The target is a PTS EIIA type-4 domain-containing protein from Eubacteriales.

Target sequence: MIIITGHGKFASGIKSSLNLIVGEYKFLKVVDFTEEKTPRDLKEEIQLLVNENIESKTYIFTDLAGGTPFKVSSELKLENKNIEVFCGTNLPMVVESTMMESLGCEIDIEAIKETGINSIKPKKKIIEFCEDGI

Starting design, an 87-residue minibinder: GRLTFREAVRRMEELVAELEALKGKDDRRMIRLGREFFRIAIRAPEDLEAQSAALRERYRRSVPAAMKILREAGLLMDLGGIKDLRQ

A model of the two together, with the target as the first chain:
Amino acid sequence: MIIITGHGKFASGIKSSLNLIVGEYKFLKVVDFTEEKTPRDLKEEIQLLVNENIESKTYIFTDLAGGTPFKVSSELKLENKNIEVFCGTNLPMVVESTMMESLGCEIDIEAIKETGINSIKPKKKIIEFCEDGI
Amino acid sequence: GRLTFREAVRRMEELVAELEALKGKDDRRMIRLGREFFRIAIRAPEDLEAQSAALRERYRRSVPAAMKILREAGLLMDLGGIKDLRQ
Repeated sequence: MIIITGHGKFASGIKSSLNLIVGEYKFLKVVDFTEEKTPRDLKEEIQLLVNENIESKTYIFTDLAGGTPFKVSSELKLENKNIEVFCGTNLPMVVESTMMESLGCEIDIEAIKETGINSIKPKKKIIEFCEDGI
Repeated sequence: GRLTFREAVRRMEELVAELEALKGKDDRRMIRLGREFFRIAIRAPEDLEAQSAALRERYRRSVPAAMKILREAGLLMDLGGIKDLRQ
């Protein structure tokens, strides 16, 4: 199972883009942290989804490290070994994770982190140009 | 034609070897081979558990191997619309 959760429509927005790239999957869930929800409400919503998937790994993708979605997801991880949690989520991280899950393969946490970092590219050509090698 | 699961896994393994050999040399061809790889992998039977343990293991090794090569080449996100690879 993959859960996306973040402030406002972060999760819904990511899902919208993801559906265009990889299609729709029943294992992909979103939980928006909107202004009417308390942290307890958010945690309970995520817990209900995790409880539907108790025998398999659940990967939770959150927006900000200092945010409530990450905090409550991290609390759930302390209570359940089958939960992995990311913060600083970008679209490539979720694309790769969805591809792996859809193919019945275990998601590699370090590979997803690498994908997130390596997807940030504005200076790649400048570095190549500045090479004194010359 | 249609590939059996065994034929699909064998072709996936061949594509991993081809991707490894092309890494850093021919990005366009790597993208084309990567798309072929995932087209085959997506079409593989959903009943993966119904296959022999040996075939399941080969499938499960091939997918991360292709992903790793394409990721390290910086091409994994360049494969285009993955949903369009379904039948």

All structures and changes in binding described here are computed predictions, not measurements.

Trial 1 makes the replacement R71->F in the binder's third helix, where the arginine forms a salt bridge with target E96 and lies against A111 and E114. Predicted binding is greatly reduced. The variant cannot be placed reliably on the target, plausibly because a phenyl ring offers no charge to pair with E96.

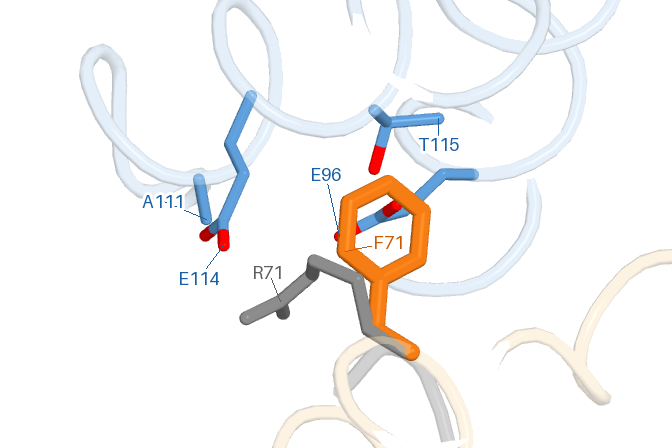
R71->F laid onto the incumbent's pose near E96, A111, E114 and T115, with the old side chain gray, the new one orange and target residues blue. Throughout, dashed lines are the polar contacts of just the one model drawn; only those that persist from model to model count as bonds in the text.

Trial 2 tests I82->F in the binder's C-terminal loop. The isoleucine touches target V22 and M99 and shares a backbone hydrogen bond with I21. Predicted binding is improved, and the variant becomes the incumbent. F82 keeps these contacts and also reaches target L103, so the larger ring probably covers this hydrophobic patch more fully.

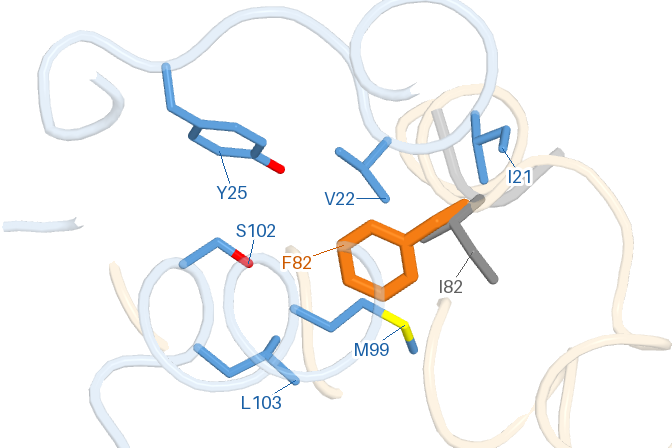
I82->F with target I21, V22, M99 and L103.

Trial 3 combines K25->R, D27->E, Y59->F and M67->F. Binder K25 and D27 have no stable partners, while Y59 hydrogen-bonds to the backbone of target L103 and M67 rests on M99 and M100. Together the replacements reduce predicted binding. F59, lacking the hydroxyl, only grazes L103; F67 adds target E96, and E27 meets I127. Nearby packing shifts, with binder F38 leaving M99 and F82 leaving L103. Either the missing bond or the bulkier ring could be responsible.

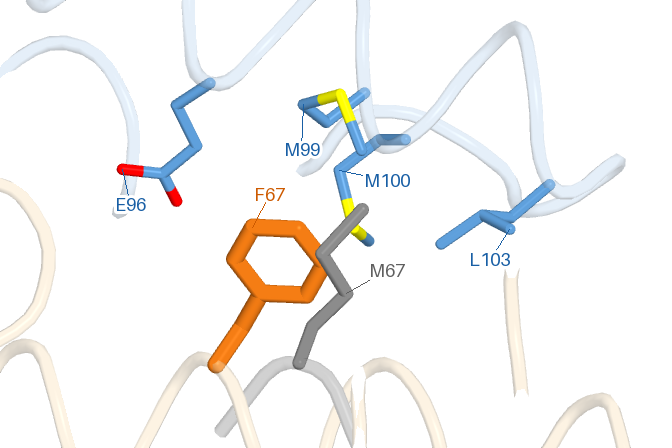
M67->F with target E96, M99, M100 and L103.

Trial 4 introduces P45->V in the binder's second helix, at a proline that lies against target L103. The result is improved predicted binding, so V45 joins F82 in the incumbent. Valine touches the same leucine, while elsewhere binder R86 gains a hydrogen bond to the backbone of target V22 and K83 loses its packing against L20. Valine may support the helix better by restoring the backbone NH that proline lacks.

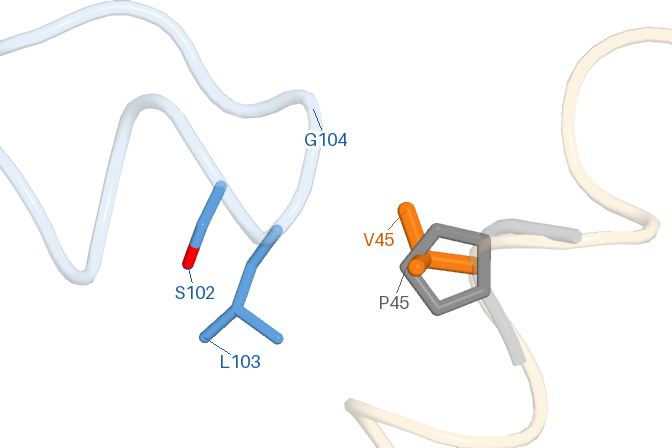
P45->V with target S102, L103 and G104.

Trial 5 applies F38->K, P64->N, L76->K and F82->H. On the target, F38 contacts M99 and L103, P64 contacts M100, L76 contacts E96, and F82 spans I21, V22, M99 and L103. Predicted binding is sharply reduced, and no dependable binding mode emerges. Making all these side chains polar probably strips the hydrophobic cover from the target helix, though their separate effects are unknown.

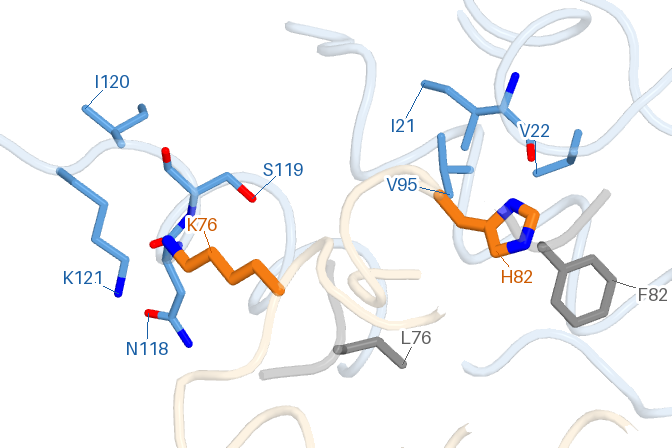
F82->H and L76->K laid onto the incumbent's pose, with target I21, V22, V95 and N118 to K121.

Trial 6 makes M12->Q in the binder's first helix, at a site with no lasting target contact. Predicted binding is essentially unchanged, and the incumbent stays. The glutamine also finds no partner, which likely explains its neutrality. Binder V63 loses contact with target M100 at no evident cost.

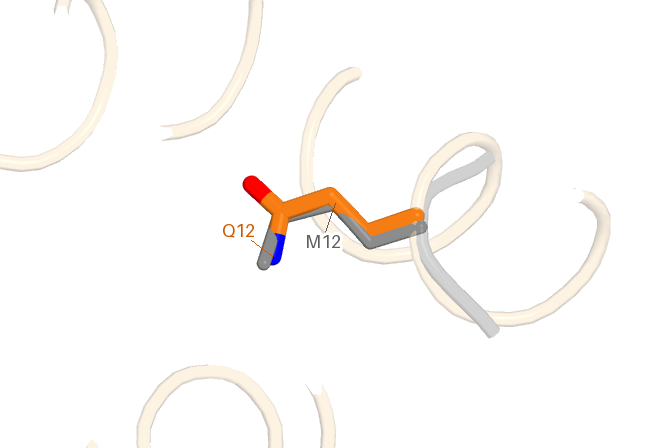
M12->Q, with no target residue close enough to draw.

Trial 7 tests V63->A in the binder's third helix, where valine sits among target M100, L103 and C105. This greatly reduces predicted binding. Alanine only brushes L103 and C105. Although binder P64 picks up C105, the hydrogen bonds from Y59, R60 and R71 to target L103, G104 and T115, respectively, disappear. The valine's bulk seems to seat the whole helix.

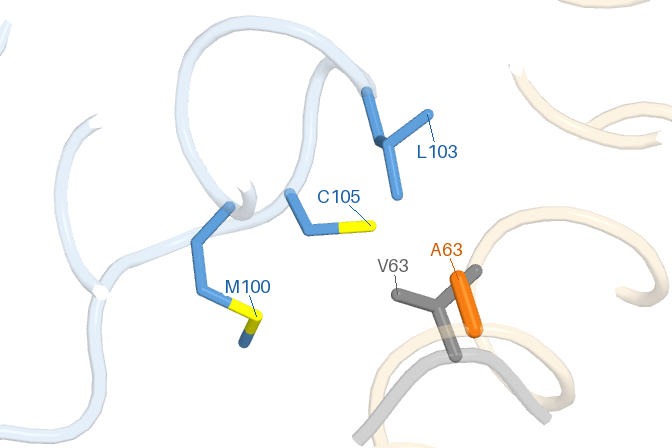
V63->A with target M100, L103 and C105.

In trial 8, R60->T replaces a third-helix arginine that hydrogen-bonds to the backbone of target G104. With predicted binding about unchanged, the incumbent is kept. Threonine instead leans on target C105, suggesting that the bond is dispensable or that the new packing offsets its loss.

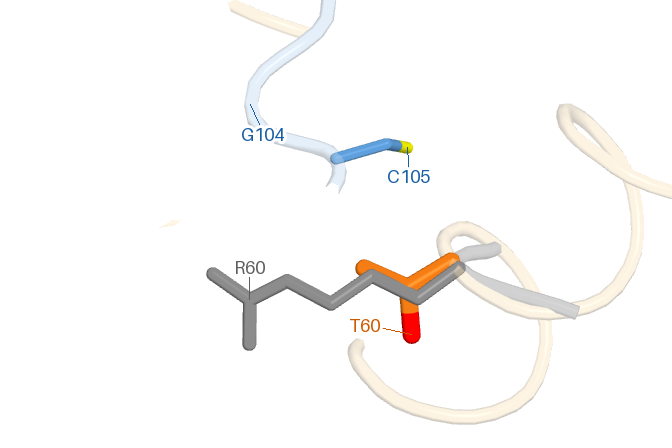
R60->T with target G104 and C105.

Trial 9 groups F38->Y, L48->K, M67->R and R86->M. Binder F38 and M67 between them cover target M99, M100 and L103, L48 skims L103 and G104, and R86 hydrogen-bonds to Y25 and the V22 backbone. Predicted binding is greatly reduced, leaving the complex too uncertain for contacts to be assigned. A charge against the target's methionines and the loss of R86's bonding group are both plausible causes.

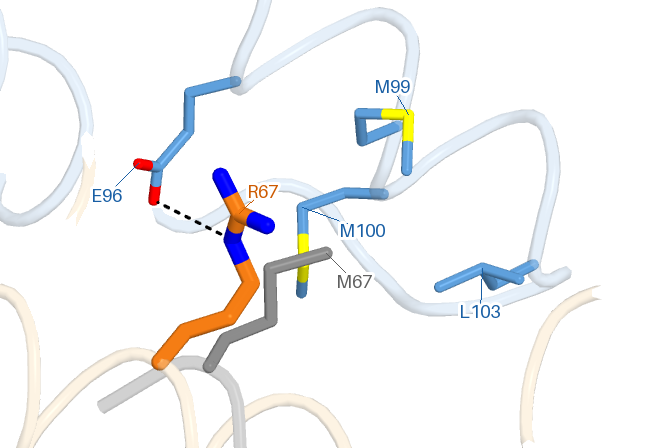
M67->R with target E96, M99, M100 and L103.

Trial 10 makes F38->L, P64->K, R71->I and M77->F. In the incumbent, F38 touches target M99 and L103, P64 touches M100, R71 engages E96, A111, E114 and T115, and M77 lies on P92 and V95. The set gives reduced predicted binding. F77 keeps the methionine's partners, but L38 no longer reaches L103, K64 makes only glancing contact, and I71 touches E96 without a salt bridge. These losses probably share the blame.

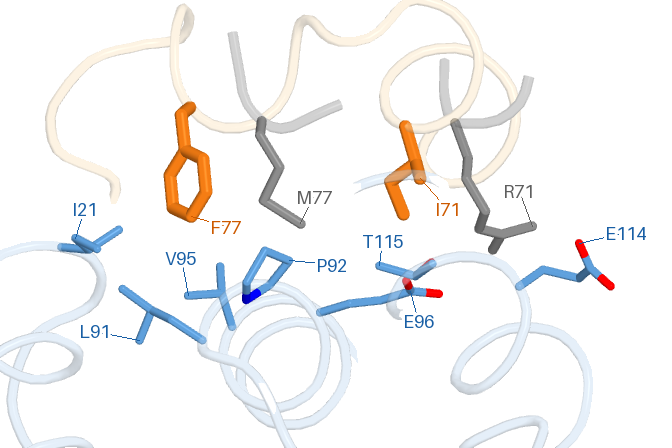
M77->F and R71->I with target P92, V95, E96, E114 and T115.

Trial 11 applies V45->I to the binder's second helix, where valine rests on target L103. Predicted binding is reduced. Isoleucine still touches L103, but binder Y59 and R60 lose their hydrogen bonds to the target backbone, and V63 leaves M100. The extra carbon may nudge the neighbouring binder helix out of position.

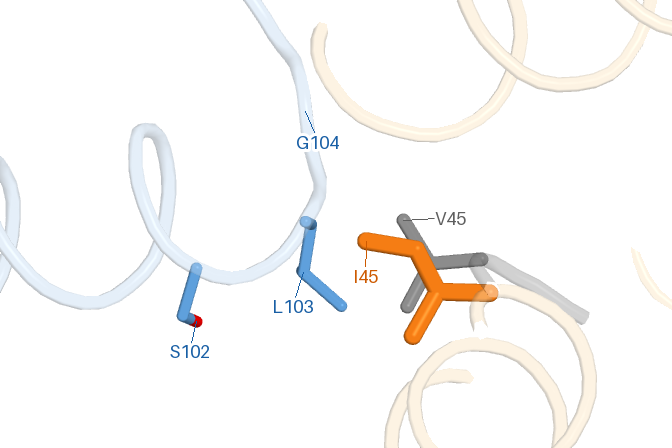
V45->I with target S102, L103 and G104.

Trial 12 combines I42->N, V45->N, M77->E and R86->K. Binder I42 and V45 both contact target L103, M77 contacts P92 and V95, and R86 bonds to V22 and Y25. The outcome is reduced predicted binding. N42 scarcely reaches L103, E77 gives up V95, and K86 retains only the bond to Y25. New hydrogen bonds from binder N45 and K83 to the backbone of target S102 and L20 apparently do not make up for these losses.

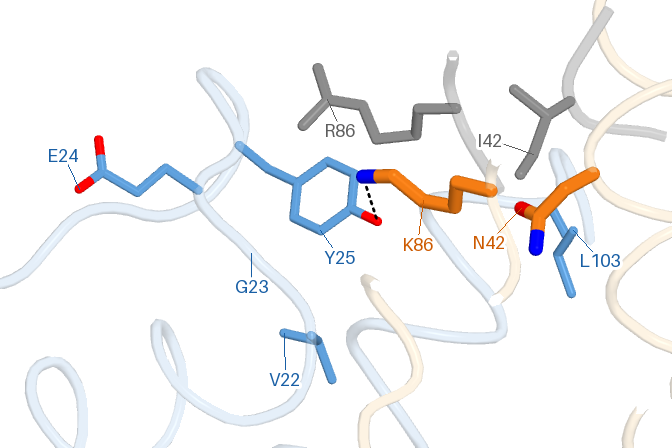
R86->K and I42->N with target V22 to Y25 and L103.

Trial 13 tests V63->E, at the binder valine that contacts target M100, L103 and C105. Predicted binding is strongly reduced, and the variant finds no convincing placement. Burying a carboxylate among nonpolar side chains is likely costly. Taken with the alanine result, this suggests the site needs both bulk and hydrophobicity.

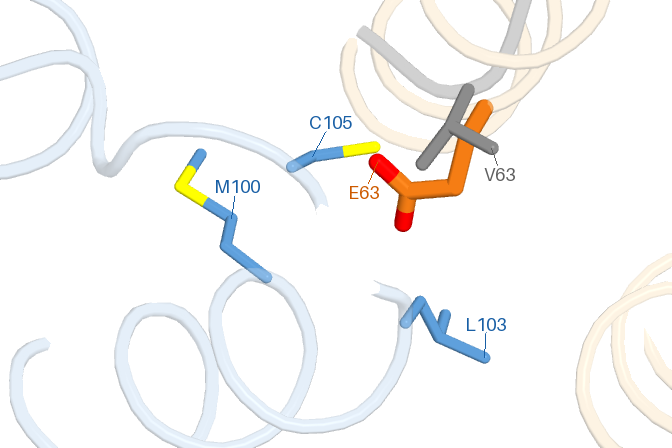
V63->E with target M100, L103 and C105.

Trial 14 brings together M12->Q, L22->A, Q51->N and G81->A. Of these binder residues only G81, in the C-terminal loop, even brushes the target, at I21. Predicted binding is improved, and all four replacements pass into the incumbent. A81 now nestles against I21, and binder K83 gains packing with target L20 and I21, while V63 loses M100. The other new residues make no stable contact. The added methyl may fill a gap and stiffen the loop, but no variant tests it alone.

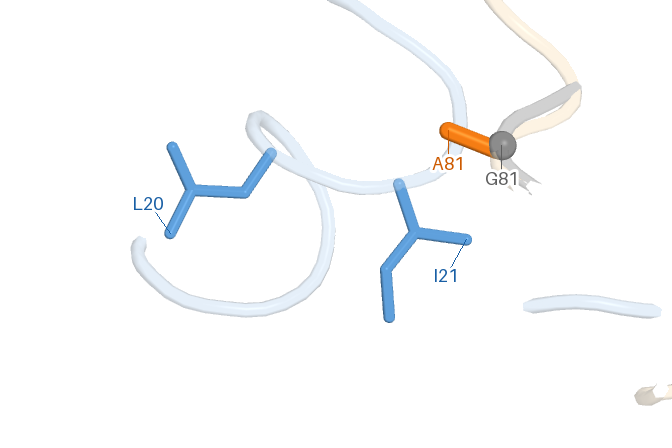
G81->A with target L20 and I21.

Trial 15 makes A81->P at the loop alanine that lies against target I21. This leaves predicted binding roughly unchanged, and A81 is retained. Proline touches target L20 and I21 only lightly; its rigidity may compensate for the looser fit.

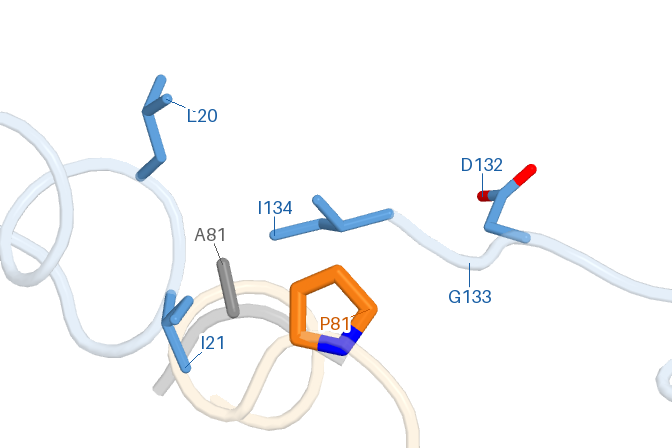
A81->P with target L20, I21 and D132 to I134.

Trial 16 applies L48->M, M77->W, K83->T and R86->T. Binder L48 skims target L103 and G104, M77 covers P92 and V95, K83 runs along L20 to G23, and R86 bonds to V22 and Y25. Predicted binding is greatly reduced. M48 remains marginal, and W77 adds target E96 as binder L76 loses it. T83 keeps only the backbone bond to I21 and contact with V22, and T86 disengages. The threonines are probably too short to hold this stretch of the target, although the tryptophan may also contribute.

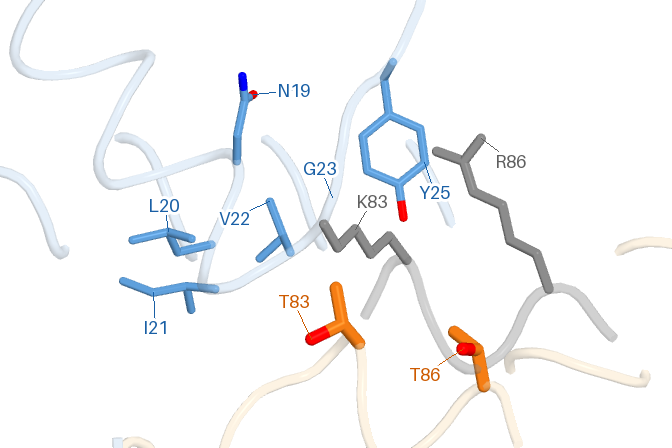
K83->T and R86->T with target N19 to G23 and Y25.

The best design is the incumbent from trial 14, carrying M12->Q, L22->A, P45->V, Q51->N, G81->A and I82->F. Its predicted binding is greatly improved over the start, and its interface is modelled with confidence.

Final sequence: GRLTFREAVRRQEELVAELEAAKGKDDRRMIRLGREFFRIAIRAVEDLEANSAALRERYRRSVPAAMKILREAGLLMDLGAFKDLRQ

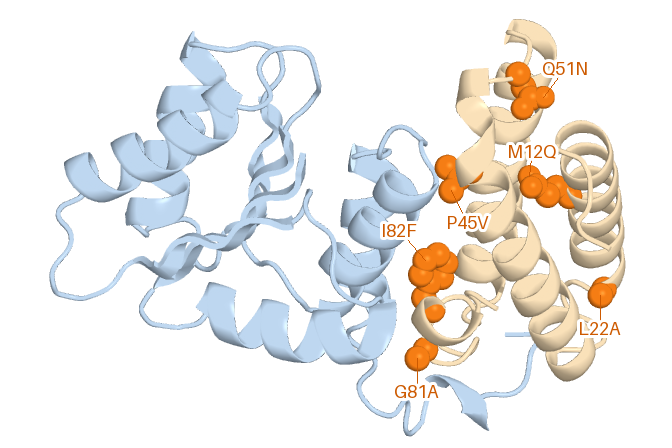
The final complex, with the target pale blue, the binder pale orange and side chains that differ from the start as orange spheres.

The predictions favor a binder that covers target M99, M100, L103 and C105 with nonpolar side chains, here F38, V45, V63, P64, M67 and F82. Single replacements give the clearest preferences: phenylalanine over isoleucine at 82, valine over proline or isoleucine at 45, and valine over alanine or glutamate at 63. They also favor R71, which pairs with target E96, over phenylalanine.

Grouped replacements suggest, less firmly, keeping the hydroxyl of binder Y59 for the target's L103 backbone, a nonpolar M77 against target P92 and V95, and long K83 and R86 side chains along target L20 to Y25. Alanine and proline serve about equally at binder position 81, and positions 12 and 60 tolerate the changes tried. The predictions disfavor charged or polar groups on the hydrophobic face, shrinking V63, enlarging V45, and giving up the salt bridge to the target.